Scientist: The target is an HTH hxlR-type domain-containing protein from Bacillales: MQQQLYFSTESLLSFFIVYTTKITLYNFNYNTDKFVTINILFARGRSKIMVIHYKDKEFFTGKDLALSVIGGRWKIAIIWCLLQRSPLRLSEIQKKLPEVNQRMLIRQLRELEDDKIITRCVYPVVPPKVEYELSEIGHQLENVVTAICDWGDDFSDFVEKDSDERS

The starting design is a 75-residue minibinder: PSDVEFSEDERDFLAVNLEDAIDDPDTAPDLEGVDPDDFDYQDPDNVALLVRVYARSGKFAVAASIYRIYEALVA

Predicted complex (target, then binder):
Amino acid sequence: MQQQLYFSTESLLSFFIVYTTKITLYNFNYNTDKFVTINILFARGRSKIMVIHYKDKEFFTGKDLALSVIGGRWKIAIIWCLLQRSPLRLSEIQKKLPEVNQRMLIRQLRELEDDKIITRCVYPVVPPKVEYELSEIGHQLENVVTAICDWGDDFSDFVEKDSDERS
Amino acid sequence: PSDVEFSEDERDFLAVNLEDAIDDPDTAPDLEGVDPDDFDYQDPDNVALLVRVYARSGKFAVAASIYRIYEALVA
């Protein structure tokens, strides 16, 4: 069976080069200066492969990208604190999360800042003041974080009921 | 000892800048041997070290803000 289609333009060639060159097509589209969606639309399949480039890494699903950003230790808890009240000082966040040591908290906050989820606000006053607040994109996580917390509350009820039934 | 207190704002500012400098390859060598868990933020010598680290790296606004904390500490 003929598996190869005509090679026309750089973008169209990416869509028409058959699965026998899948790795080559993938790398070709990966090297563009923009986010690339690779659509493999040929006789053998209609799968859509989306490659997301972020901070020199590749992600094949939005789930994997999301986990890389908010799936770190303590990150959901920090975002939840900032959703309740923002801005907060480092010491105020630390009081809400007493089980995390200060070095780890600062590193988690830096990672969230590097991912543009929060903003570190340094006020040039005397004495200098450091606060953290959710960015615009960080606020879009409200529904996600709330859903995680709600499911956790529901699951804790399940766990308590299961434990009582086994006692 | 006297009732001279660092505010939480000064402590927060020093802690954030210490950890940033330790994790930054441009400033980390200047902090070799510093244990952040043992870093006394009310020790003027420690605060002065941070001033020098940030000044040497060309981050003069940060260095100046740390220097003002140093001044308050030794006043």
């Amino acid at each position: 069976m003929q598996q190869q289609l005509y090679f026309s333009t750089e973008s169209l060639l990416s869509f028409f080069i058959v699965y026998t060159t899948k790795i080559t097509l993938y790398n070709f589209n990966y090297n563009t200066d923009k986010f690339v969606t690779i659509n493999i639309l040929f006789a053998r399949g209609r799968s859509k492969i989306m490659v997301i480039h972020y901070k020199d890494k590749e992600f094949f699903t939005g789930k994997d990208l999301a986990l890389s950003v908010i799936g770190g230790r303590w990150k959901i808890a920090i975002i939840w604190c900032l959703l309740q009240r923002s801005p907060l000082r480092l010491s105020e966040i630390q009081k809400k999360l007493p089980e995390v040591n200060q070095r780890m908290l600062i590193r988690q906050l830096r990672e969230l800042e590097d991912d543009k989820i929060i903003t570190r606000c340094v006020y040039p006053v005397v004495p200098p003041k450091v606060e953290y607040e959710l960015s615009e994109i960080g606020h879009q996580l409200e529904n996600v974080v709330t859903a995680i917390c709600d499911w956790g509350d529901d699951f804790s009820d399940f766990v308590e009921k299961d434990s009582d039934e086994r006692s | 000892p006297s009732d001279v207190e660092f505010s939480e704002d000064e402590r927060d500012f020093l802690a954030v800048n210490l950890e940033d400098a330790i994790d930054d390859p441009d400033t980390a060598p200047d902090l070799e041997g510093v244990d952040p868990d043992d870093f006394d933020y009310q020790d003027p010598d420690n605060v002065a070290l941070l001033v020098r680290v940030y000044a040497r790296s060309g981050k003069f606004a940060v260095a100046a803000s740390i220097y003002r904390i140093y001044e308050a500490l030794v006043a």

Where do they meet?

Colleague: The binder's first helix lies across a hydrophobic patch bordered by positive charges. Its E8, D9, E19, D20 and D23 form salt bridges, D12 hydrogen-bonds to target S91, and F13 rests against target V122, P128 and V130. Every residue we discuss numbered above 75 is the target's. The structures and binding outcomes are all computational estimates, and none has been measured.

Scientist: With the starting design as the template, meaning the best so far, what does D12N+D20Y+P36W do?

Colleague: Computed binding goes down sharply. In the template, D12 hydrogen-bonds to both backbone and side chain of target S91, D20 pairs with R110 and R120, and loop residue P36 leans on R103. The variant has no reliable placement, so I can only infer that losing two acids hurts at this basic site.

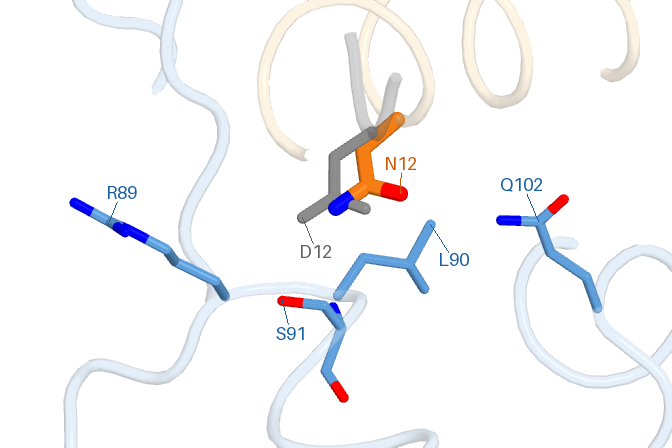
Binder change D12N near target L90 and S91, with the old side chain gray, the new one orange and target residues blue. The close-ups each come from a single predicted structure, whose polar contacts are dashed; some don't hold up in repeat predictions, and the text doesn't count them.

Scientist: What about F13Y+S65G+R68L+I69A?

Colleague: It is expected to be a much weaker binder. F13 and the third helix's I69 both cover target P128, while S65 and R68 only graze that loop. Adding a hydroxyl to the ring and shortening I69 may spoil the nonpolar fit, but the new contacts are uncertain.

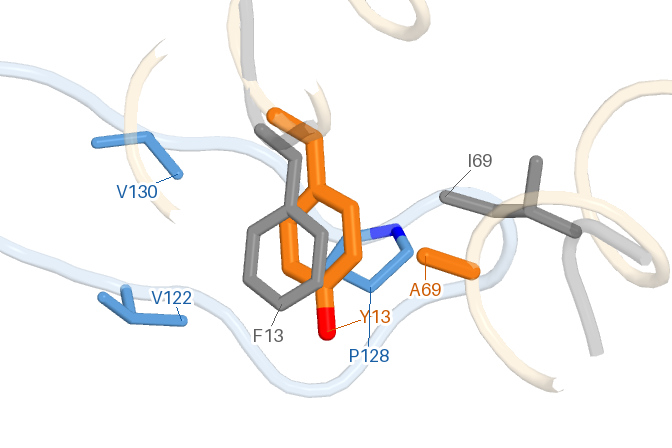
Binder changes F13Y+I69A beside target V122, P128 and V130.

Scientist: How does D12Y+E19R+I69V fare?

Colleague: The calculation strongly disfavors it and finds no dependable binding arrangement. E19 originally forms a salt bridge with target R103 and lies against I106, so arginine there could repel its former partner. The variant also replaces D12 with a bulky ring and trims I69 beside target P128.

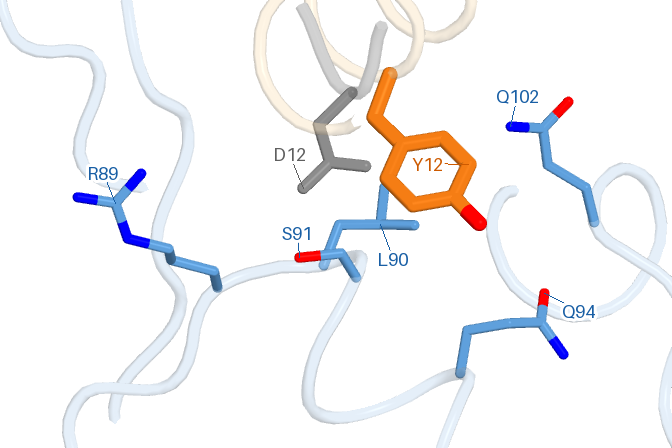
Binder change D12Y with target R89, L90 and S91.

Scientist: And D12H+A15T+D37Y?

Colleague: It is far less likely to bind, by the model. A15 in the first helix and D37 in a loop hardly reach the target, which makes D12 and its hydrogen bonds the natural suspect. Without a trustworthy complex or a single change, that remains a guess.

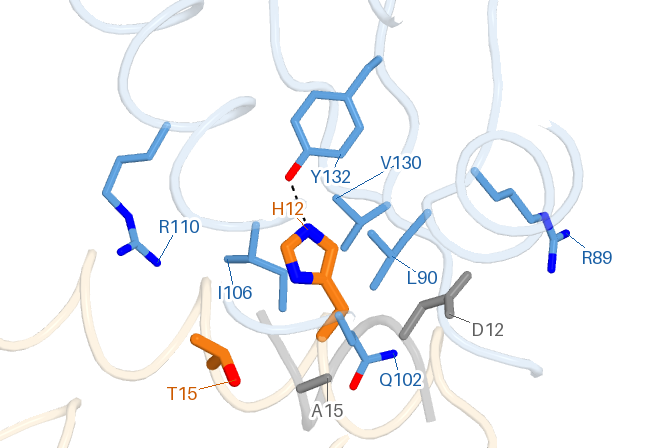
Binder changes D12H+A15T near target L90, Q102 and I106.

Scientist: What happens with E8W+E19Q+D23E?

Colleague: Computed binding falls steeply, with no clear placement. E8 had paired with target R89 and K95, and E19 with R103, and neither replacement is charged. D23E keeps the acid that met target R107 and R110 but lengthens it. Reduced charge attraction is a plausible cause.

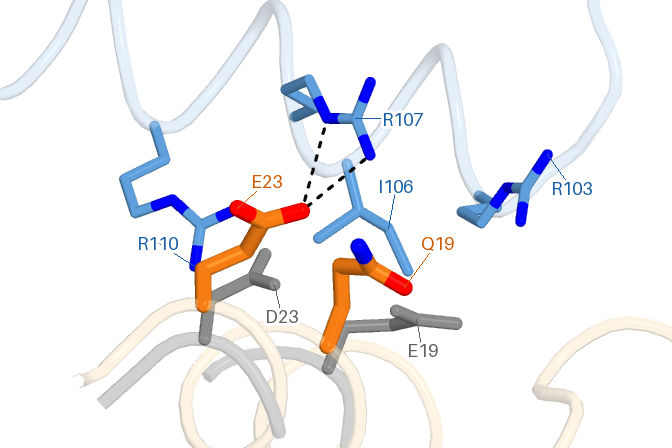
Binder changes E19Q+D23E beside target R103, R107 and R110.

Scientist: Suppose the changes are D12Q+A15Y+V16L.

Colleague: A much weaker binder is expected. All three enlarge side chains on the first helix, where D12 meets target L90 and S91, A15 skims I106, and V16 touches R120. Crowding or the lost aspartate could be responsible, though the modelled complex is too uncertain to tell.

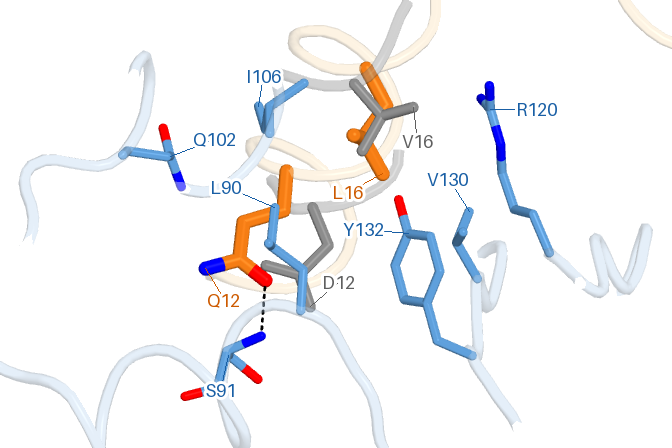
Binder changes D12Q+V16L among target L90, S91, R120 and Y132.

Scientist: What does the model make of D9Q+D12F+E19D?

Colleague: It strongly disfavors the variant and cannot place it reliably. Glutamine lacks the charge D9 offers target R89, and phenylalanine cannot reproduce the D12 side-chain hydrogen bonds. Position 19 stays acidic but has less reach toward target R103.

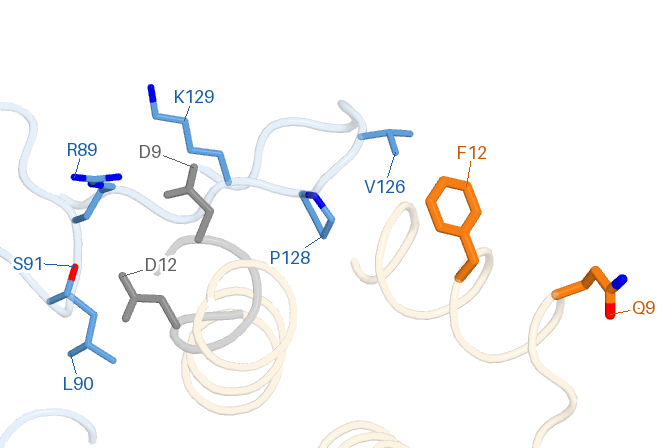
Binder changes D9Q+D12F, overlaid on the template's pose, near target R89, S91 and K129.

Scientist: How about D9Y+E10K+P36D+S65E?

Colleague: Computed binding drops a long way. The template meets the target's loop with E10 on P127 and S65 near P128, while D9 contacts R89 and K129, and P36 contacts R103. No convincing complex emerges. Perhaps acids added elsewhere cannot replace those removed from the first helix.

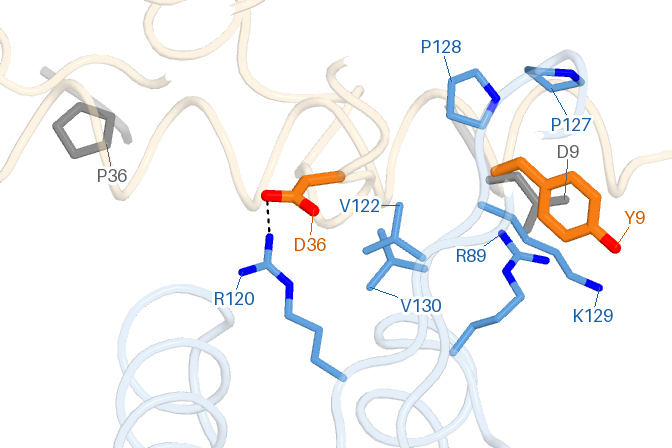
Binder changes D9Y+P36D, shown with target R89, P127 and K129.

Scientist: And D9N+D12F+V16N+D20W?

Colleague: By the model, binding is much less likely. The first helix loses the acids serving target R89, S91, R110 and R120, and its nonpolar V16 turns polar. That probably removes too much at once, although where the new side chains sit is unresolved.

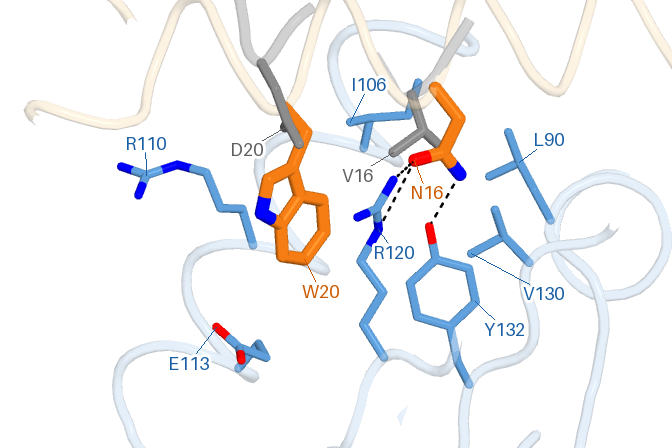
Binder changes V16N+D20W near target L90, R110 and R120.

Scientist: What comes of D9W+E10L+D12V+D37W?

Colleague: It is heavily disfavored by the calculation, with no settled position on the target. Four acids become hydrophobic, including the partners of target R89 and S91. Extra greasy surface seems a poor substitute for those specific polar contacts.

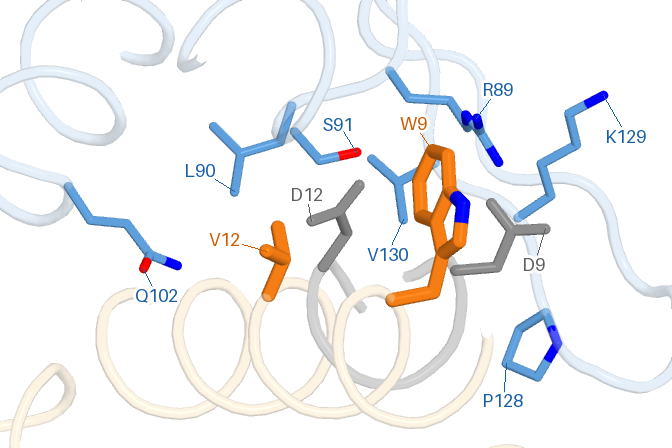
Binder changes D9W+D12V, overlaid on the template's pose, beside target R89, L90 and S91.

Scientist: What about E8D+N17F+I22L?

Colleague: Computed binding goes up sharply, and this becomes the template. The shorter D8 keeps the salt bridge to target R89 but gives up K95 and the S91 hydrogen bond. N17 had no steady contact, whereas F17 rests on target V122. Binder F13 also gains K129, V16 eases off R120, and position 22 stays out of contact. New nonpolar packing may help, but no change is isolated, and the contacts don't fully explain so large a gain.

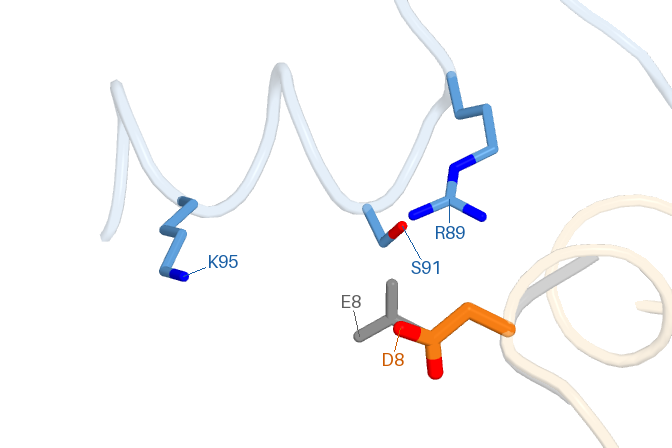
Binder change E8D with target R89, S91 and K95.

Scientist: On that template, what does V16I+L18F+A28S+A72K do?

Colleague: It is expected to be a stronger binder, so all four changes carry forward. V16 only brushed the hydrophobic patch, while I16, one carbon larger, sits against target L90, V130 and Y132. The other three positions make no steady target contact. Elsewhere, binder D12 adds a hydrogen bond to the L90 backbone, D37 pairs with R103, and R68 meets V126. F13 and F17 lose their packing on V122, and F13 also leaves K129. Better filling of the patch is a reasonable explanation, though the others may act indirectly.

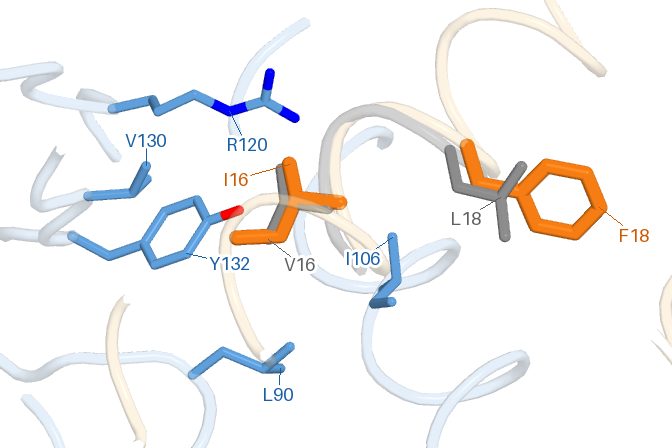
Binder changes V16I+L18F, shown with target L90, V130 and Y132.

Scientist: How does I16Q+F18L+S28A+E71Q compare?

Colleague: The calculation strongly disfavors it. Q16 keeps the isoleucine's neighbors, adds target I106 and hydrogen-bonds to Y132, but burying an amide may cost more than that bond returns. Binder D12 loses hydrogen bonds to the L90 backbone and S91 side chain while gaining one to Q102, and D8 comes off S91. The other changes, two of them reversions, make no steady contact but could still contribute.

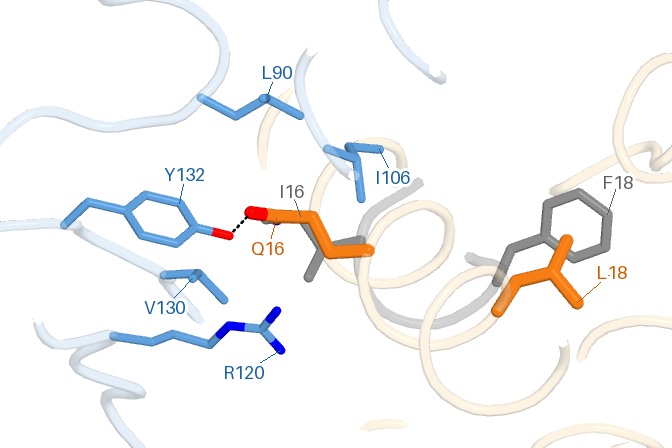
Binder changes I16Q+F18L, shown with target L90, I106 and Y132.

Scientist: And D12S+I16Y+E19Y+R68M?

Colleague: It is far less likely to bind, by the model, and its placement is unclear. It alters four working contacts: D12 on target L90 and S91, I16 in the patch, E19 on R103, and R68 on V126. Tyrosine may be too large at 16, and two acids are gone as well.

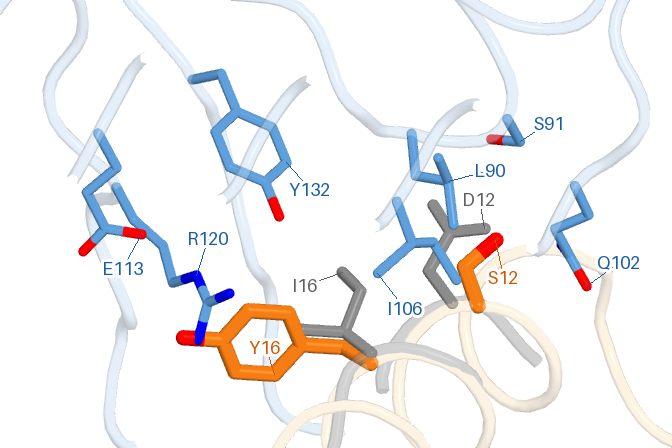
Binder changes D12S+I16Y, overlaid on the template's pose, near target L90, S91 and Y132.

Scientist: What happens with I16E+F17S+Q42N+L49E?

Colleague: Computed binding is much lower. E16 touches target L90, I106 and V130 and hydrogen-bonds to Y132, so, as with glutamine, I suspect a penalty for burying a polar group. S17 loses the ring's light contacts. Binder E19 gains a bridge to R107, but D23 loses its bridge to R110, D12 its L90 backbone bond, and F13 its contact with V130. Positions 42 and 49 lie off the interface, though a charge at 49 might unsettle the second helix.

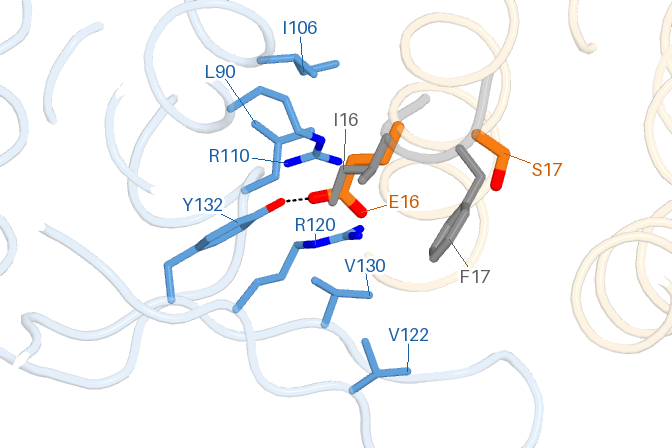
Binder changes I16E+F17S beside target L90, V122, V130 and Y132.

Scientist: How about D20L+L22W+S65D?

Colleague: It is expected to be a weaker binder. L20 lies against target R110 but cannot make the aspartate's salt bridges to R110 and R120. Position 22 still only grazes R103, and position 65 touches P128 either way, so the lost bridges are the likeliest cause.

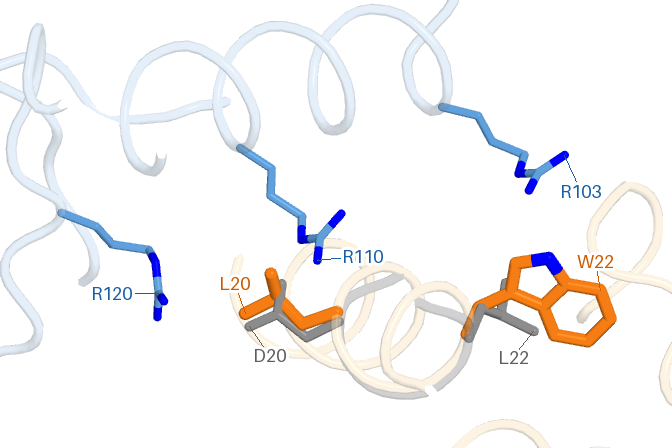
Binder changes D20L+L22W near target R103, R110 and R120.

Scientist: Which design comes out best overall?

Colleague: The one carrying E8D+V16I+N17F+L18F+I22L+A28S+A72K. It has a confidently predicted interface and is expected to bind much more strongly than the start: PSDVEFSDDERDFLAIFFEDALDDPDTSPDLEGVDPDDFDYQDPDNVALLVRVYARSGKFAVAASIYRIYEKLVA

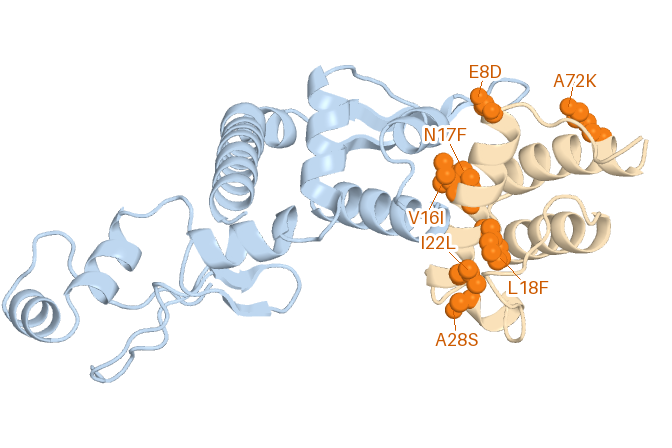
The final complex, with the target pale blue, the binder pale orange and side chains that differ from the start as orange spheres.

Scientist: So what does this target want from a binder?

Colleague: The predictions favor an acidic helix with a compact hydrophobic center. Acids at binder positions 8 and 9 meet target R89, E19 meets R103, D20 meets R110 and R120, and D23 meets R110. Aspartate at 12 holds the backbone of target L90 and S91, and every variant replacing it is strongly disfavored, though always alongside other changes. In the center, the model prefers F13 against target P128 and V130, and isoleucine at 16 against L90, V130 and Y132. Phenylalanine at 17 may help, though its final contact is light. Binder P36 and D37 add support at target R103, and S65 and R68 at P128 and V126.

The predictions argue against polar or charged side chains at 16, against removing or reversing the helix's interface charges, and against trading those acids for bulky hydrophobic groups. Because the changes come in groups, each of these preferences is an inference.